# Editing a minibinder against single-stranded DNA-binding protein

The surface this binder covers is a sheet of β-strands, with the loops at its edges, on single-stranded DNA-binding protein. Exposed aromatic rings and small hydrophobic patches lie among arginines, glutamates and neutral polar groups. The binder has 70 residues and meets this surface with two helices and the loop between them.

Target sequence: MAGSVNKVILVGNLGQDPEIRSFSNGGQVANLSIATSESWKDKNSGERRERTEWHRVAIMSEPLVRVAQNYLKKGSKVYIEGQLETRKWQDKDGNDRYTTEVVLRPFRSELTMLDSRGGGDNMGGGYGQQISGGSGGMNEDRGGGGGRDFELDDEIPF

Starting binder sequence: SLEELYEMLMMEEYAHFYNGKVDERREKAVAAGADPDDPPAEVFGPLTEEEMREFMEYFMPFFMEYLRSL

This is the structural model for those sequences.
Amino acid sequence: MAGSVNKVILVGNLGQDPEIRSFSNGGQVANLSIATSESWKDKNSGERRERTEWHRVAIMSEPLVRVAQNYLKKGSKVYIEGQLETRKWQDKDGNDRYTTEVVLRPFRSELTMLDSRGGGDNMGGGYGQQISGGSGGMNEDRGGGGGRDFELDDEIPF
Amino acid sequence: SLEELYEMLMMEEYAHFYNGKVDERREKAVAAGADPDDPPAEVFGPLTEEEMREFMEYFMPFFMEYLRSL
């Protein structure tokens, strides 16, 4: 049999603030709900339709839990890499249930913030960290413009 | 150590249990008419007292059985 790959990549938005749980040894886990959406035109009406899929994400990598705790909130846009895991369990009635989640384990995961969701970040900013010397003709935003607001939806680089 | 093992297993099992409950809550909300694109905030909330009790009722025997299997 050939080898296997188990890697999931999601780009989407948090549906709620991260759920952070701390344990007596000081360890923490973070659970995210990430929404991904697709849209299309309805062939009959020509109108735009949209469908959203919700993904369960569990973060077990301590540095990434810290990122989630300190920087992520409802609406935050992220890129993640993790592993797909499906867990069978029984509910109180004895019925088999299955939960599929993307798990970010140490050394085999990635979490990257893709936007600054809000204007709130604008108010904190020192001004200068974003300043870069463009070419001479491209200096239009060096001085404290709104450069810290990054709306990934509008300018997703690829 | 035994304490390290206990905490490590609890952290893993908690994450899985929580996500299972969120999944279950969302399914019930949608079946009851909630907007699938904007589920109610309580779907994603922390475990309720009842759910936490359910987790501990699951976890304690799980841990003891794990120890006996060693």

All structures and effects on binding described here are computed predictions, with no laboratory measurement behind them.

The binder's first helix runs from target F23 and V29, past N31 and E101, toward R56 and W89. Its loop lies against target W54, and its second helix reaches target R87 and K92. Each round makes one edit to the best design so far and is judged against that design.

## 1. A to K at position 15

Changing A to K at position 15, in the first helix, makes predicted affinity fall sharply. The alanine only grazes target N31, A58, M60 and E101, and with lysine the model finds no reliable placement for the binder. Light contact need not mean spare room: this position faces the sheet, where a long, charged side chain probably cannot fit. Alanine stays.

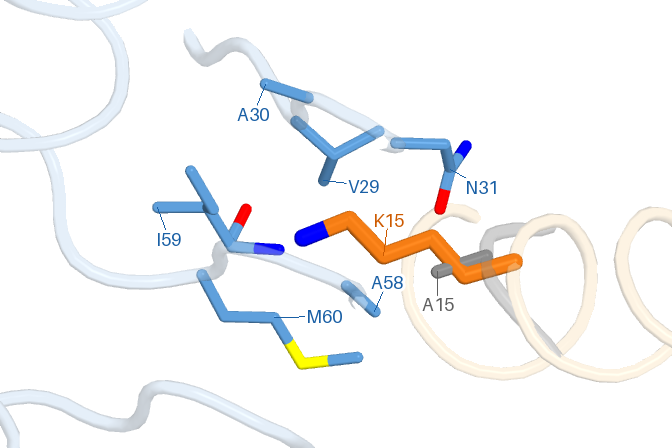
A to K at position 15, overlaid on the earlier pose, with the old side chain gray, the new one orange and target residues, including V29, N31, A58 and M60, blue. Each close-up shows one of several predicted models, with close polar atoms joined by dashes; the text follows the consensus of the predictions, so the two can differ.

## 2. E to R at position 65

The edit from E to R at position 65 is predicted to be harmless, though it brings no gain. Neither side chain keeps up any contact with the target from this spot late in the second helix, which probably explains why even a charge reversal is tolerated. The starting design remains the best so far.

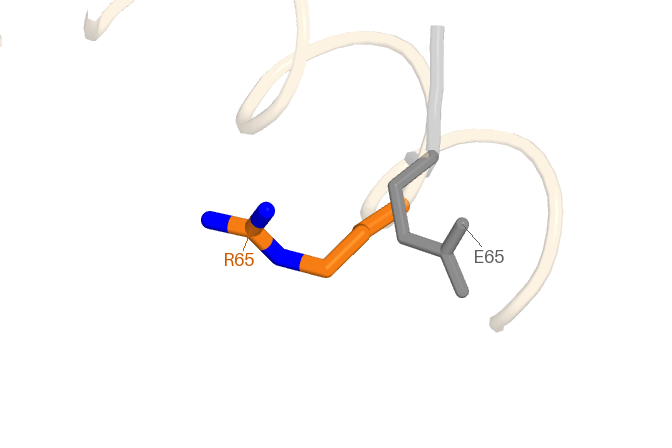
E to R at position 65, with no target residue near enough to be drawn.

## 3. E to I at position 54

With E to I at position 54, the design is less likely to bind, by the model. The glutamate, in the second helix, rests against target K92, whereas isoleucine makes no lasting contact. Elsewhere, binder M52 meets target R21, and a like-charge pairing of binder E24 with target D91 gives way to one of binder R26 with target R56. Losing an acidic neighbour for K92 may be the cost, although these other shifts blur the explanation. The edit is dropped.

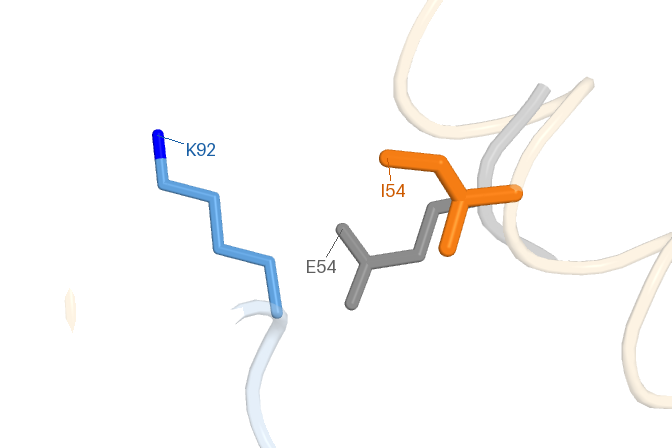
E to I at position 54, shown with target K92.

## 4. D to W at position 23

Replacing D with W at position 23 is predicted to be very harmful. The aspartate, on the first helix, sits just within reach of target R56, Y98 and T99, and the tryptophan variant has no dependable bound arrangement. A bulky ring may crowd this spot, and it also removes a negative charge beside the target's arginine. Aspartate is retained.

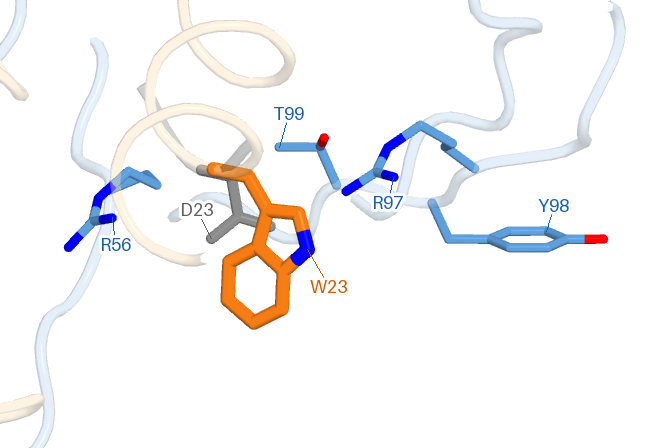
D to W at position 23, overlaid on the earlier pose beside target R56, R97, Y98 and T99.

## 5. Y to E at position 14

On changing Y to E at position 14, predicted affinity falls steeply. This first-helix tyrosine lies against target E19, R21, F23 and V29 and hydrogen-bonds to E19. With glutamate, the model cannot dock the binder convincingly. The likely reasons are the loss of a broad ring over a partly hydrophobic patch and the arrival of a negative charge near target E19. Tyrosine stays.

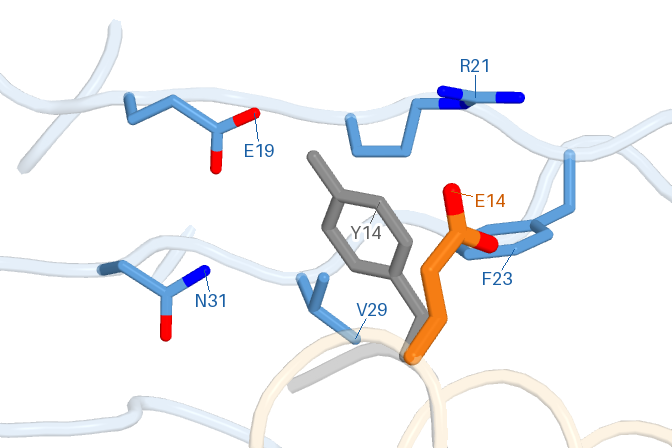
Y to E at position 14, placed on the earlier pose among target E19, R21, F23, V29 and N31.

## 6. E to Q at position 13

The edit from E to Q at position 13 lowers predicted affinity. The glutamate forms a salt bridge from the first helix to target R87, and the variant's position on the target is uncertain. Glutamine has nearly the same size and shape but is neutral, so the comparison suggests that the charge itself matters. The starting design still leads.

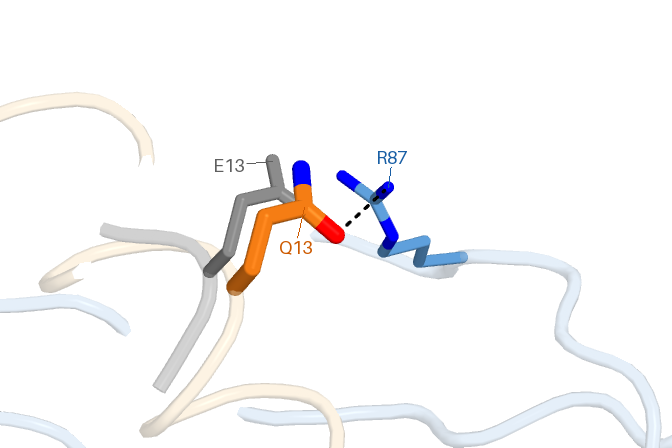
E to Q at position 13, shown with target R87.

## 7. D to A at position 37

With D to A at position 37, in the binder's loop, predicted affinity rises. The aspartate hydrogen-bonds to target T52, while the alanine has a backbone hydrogen bond to target W54 instead. A methyl side chain cannot form such a bond itself, but being small and neutral, it may let the loop settle better against the target's strand. The edit is carried forward.

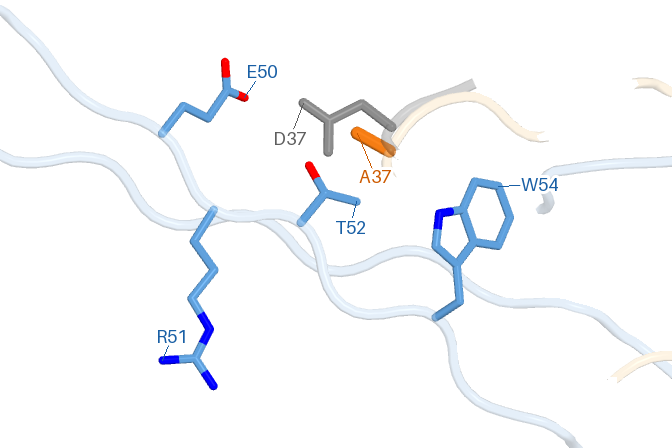
D to A at position 37, near target E50, R51, T52 and W54.

## 8. K to V at position 21

Changing K to V at position 21 leaves predicted affinity about level. The lysine reaches from the first helix to target W89, and the shorter valine has no regular partner. The hydrogen bond from binder Y14 to target E19 also goes, as does the packing of binder E24 against target R97. These contacts appear dispensable here, but with nothing gained, lysine stays.

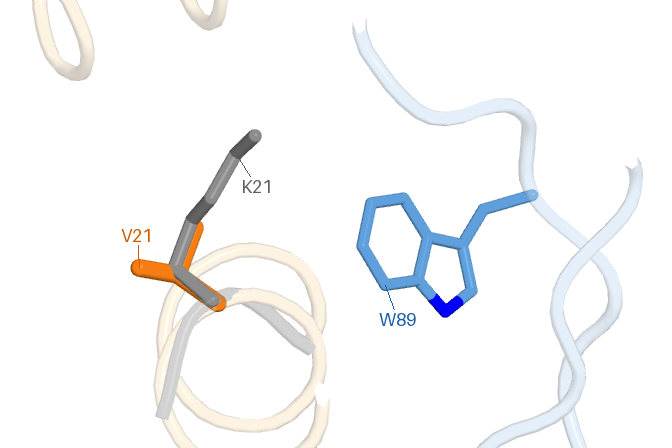
K to V at position 21, shown with target W89.

## 9. E to S at position 7

After the edit from E to S at position 7, the design is far less likely to bind, by the model. The glutamate, early in the first helix, hydrogen-bonds to S24 and leans on N25 in a target loop. The serine variant yields no trustworthy complex. Serine can form hydrogen bonds too, but it may be too short to span this gap. The edit is discarded.

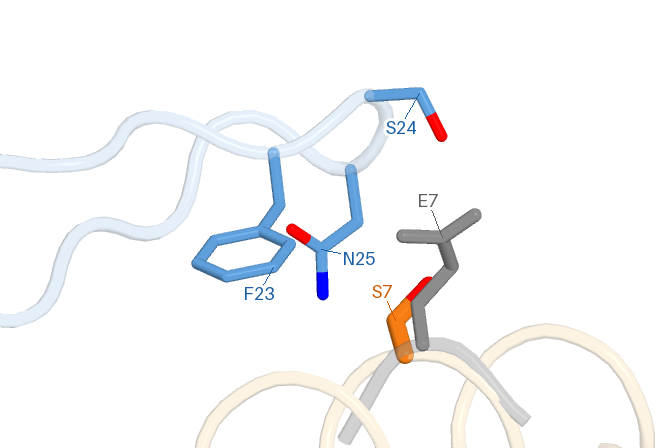
E to S at position 7, overlaid on the earlier pose near target F23, S24 and N25.

## 10. E to D at position 12

Shortening E to D at position 12, in the first helix, is predicted to be harmful. Aspartate keeps the glutamate's contact with target M60 and its salt bridge to R105, and adds a salt bridge and a backbone hydrogen bond to target R87. Binder E24 also gains a salt bridge to target R97.

However, binder A15 loses its packing against target V29, and binder H16 and N19 lose theirs against target E101. The shorter side chain may shift the helix out of a close fit that is worth more than the added charge pairs. Glutamate stays.

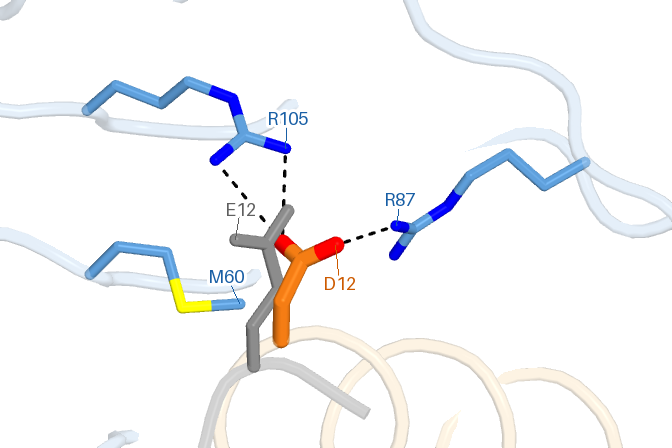
E to D at position 12, with target M60, R87 and R105.

## 11. E to H at position 7

Changing E to H at position 7 causes a large fall in predicted affinity. Where glutamate engages target S24 and N25, histidine leaves the binder without a well-defined placement. Since a small hydroxyl and a larger ring both fare badly, polarity alone seems insufficient. Glutamate's flexible reach, its charge or its preference for helices could each contribute, and it is kept.

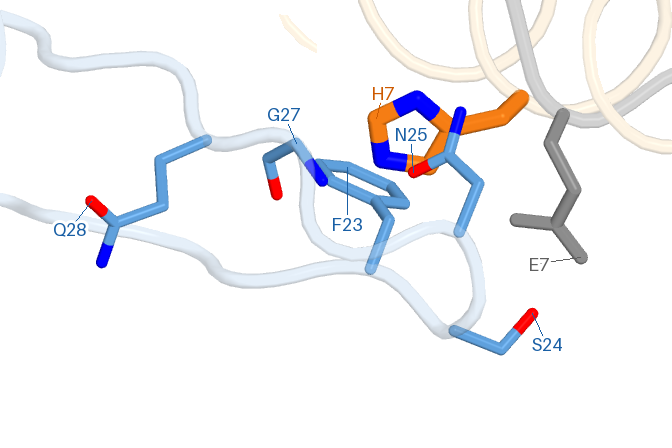
E to H at position 7, placed on the earlier pose beside target F23, S24, N25, G27 and Q28.

## 12. M to V at position 11

The edit from M to V at position 11 is predicted to be strongly harmful. Methionine stretches from the first helix across target F23, G27, Q28 and V29, and valine holds all of these except Q28. Binder Y14 gains contact with target V29, but binder E7 loses its hydrogen bond to target S24, and binder A15 comes away from target V29 and M60. A short, β-branched side chain probably seats this part of the helix differently, disturbing its neighbours. Methionine remains.

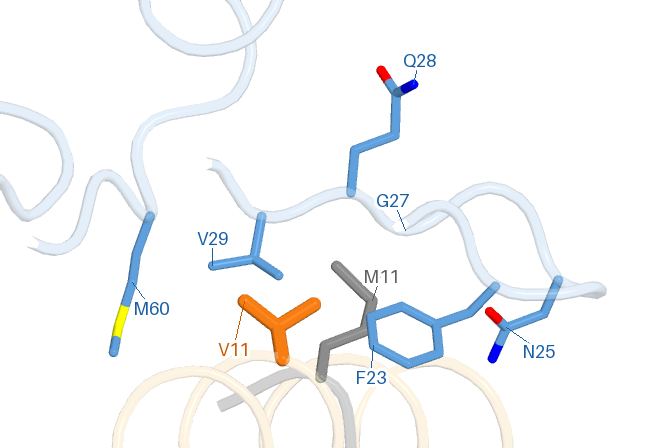
M to V at position 11, among target F23, N25, G27, Q28, V29 and M60.

## 13. P to S at position 46

Replacing P with S at position 46 makes the design more likely to bind, by the model. The proline, in the binder's loop, has no persistent target contact. Serine hydrogen-bonds to target E19, while binder Y14 gives up its own bond to that residue. The gain may come from tethering the loop, from relaxing proline's rigid backbone, or both. S46 joins A37 in the best design so far.

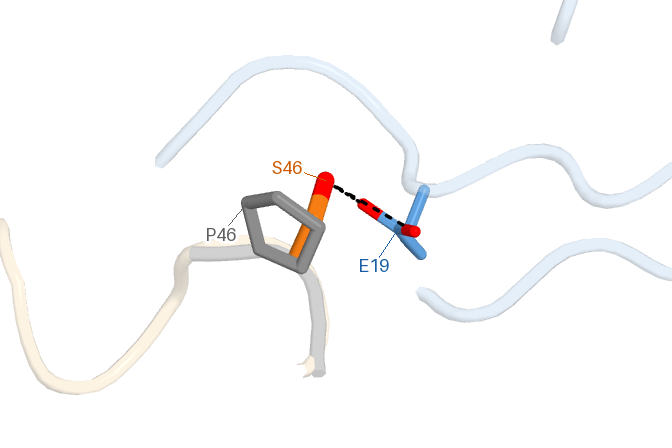
P to S at position 46, shown with target E19.

## 14. R to M at position 26

The edit from R to M at position 26 is predicted to be helpful. In the best design so far, this first-helix arginine sits close to the equally positive target R56. Methionine lies against target W54 instead, and binder D23 gains packing against target T99. The edit plausibly relieves repulsion while giving the tryptophan ring a flexible, nonpolar partner. M26 is carried forward with A37 and S46.

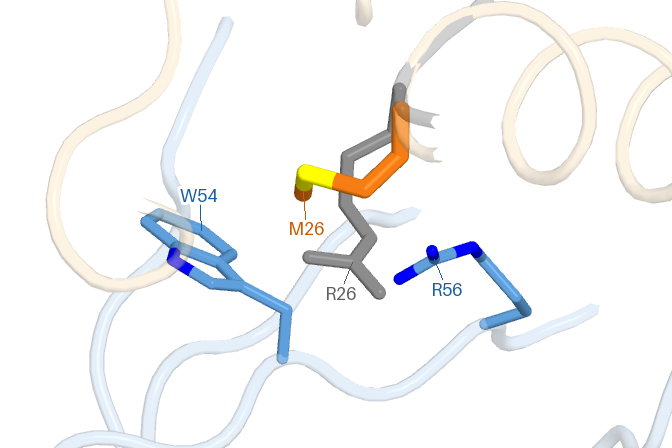
R to M at position 26, with target W54 and R56.

## 15. M to W at position 11

With M to W at position 11, predicted affinity falls. Tryptophan still touches target F23 and G27 but lacks methionine's contacts with Q28 and V29. The setback is milder than with valine, and together the two suggest that this patch suits a slender, flexible chain better than a short branch or a rigid ring. The edit is not kept.

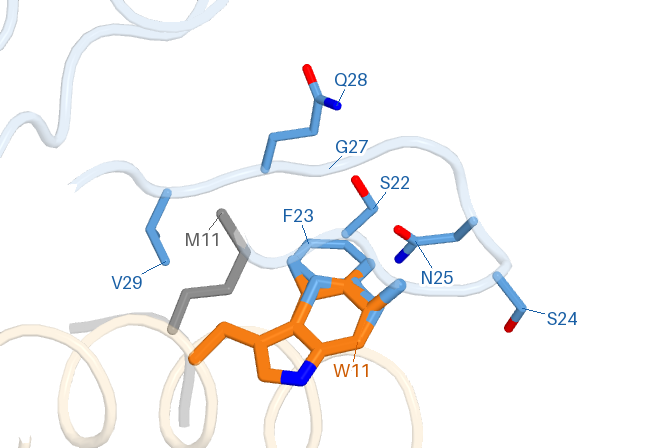
M to W at position 11, near target residues including F23, G27, Q28 and V29.

## 16. V to E at position 22

Changing V to E at position 22 leaves the design about as likely to bind, by the model. The valine, in the first helix, rests against target R56, while glutamate hydrogen-bonds to target S33 and forms no salt bridge with the arginine. One contact seems to replace another of similar value, so valine stays.

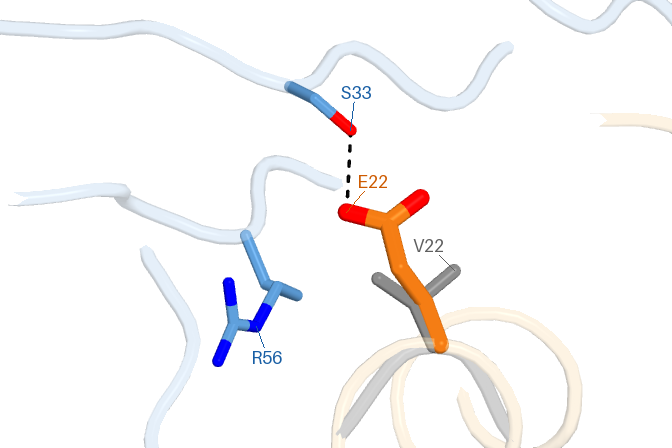
V to E at position 22, with target S33 and R56.

## The best design and what the target favors

The best design overall comes from round 14. It combines D to A at position 37, P to S at position 46 and R to M at position 26. Its predicted affinity is far above that of the starting design, and its interface is modelled with confidence.

Final binder sequence: SLEELYEMLMMEEYAHFYNGKVDERMEKAVAAGADPADPPAEVFGSLTEEEMREFMEYFMPFFMEYLRSL

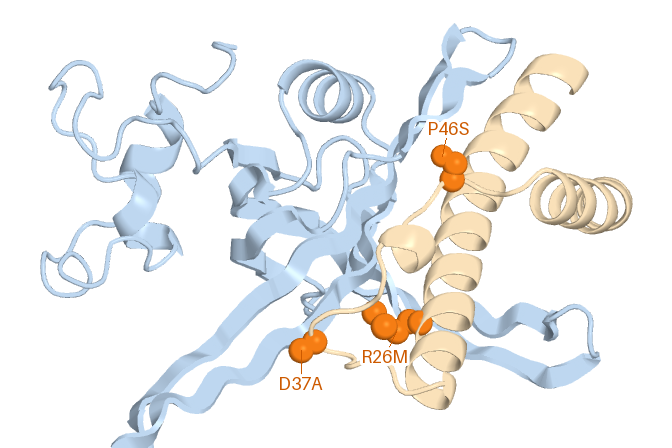
The final complex, with the target pale blue, the binder pale orange and the edited side chains M26, A37 and S46 as orange spheres.

The predictions favor a first helix seated closely on the sheet. Around target F23, that means a flexible methionine at binder position 11 and an aromatic ring at 14, with a small residue at 15 against target V29 and M60. Binder H16 and N19 hydrogen-bond to target E101, although no edit tests them directly.

Acidic side chains are favored at specific places: binder E7 by target S24, E12 by R105, E13 by R87, and D23, which in the final model forms a salt bridge with R56. Near target W54, the predictions prefer a nonpolar side chain at binder position 26 and a small, neutral one at 37. Opposite target E19, they prefer a small hydrogen-bond donor at 46.

Binder positions 21, 22 and 65 tolerate the edits tried. The predictions argue against bulk at 15 and 23, an acid at 14, a positive charge beside target R56, and removing the glutamates at 7, 13 and 54. They also disfavor reshaping the side chains at 11 and 12, where even an edit that keeps the same chemical class can loosen the helix's fit.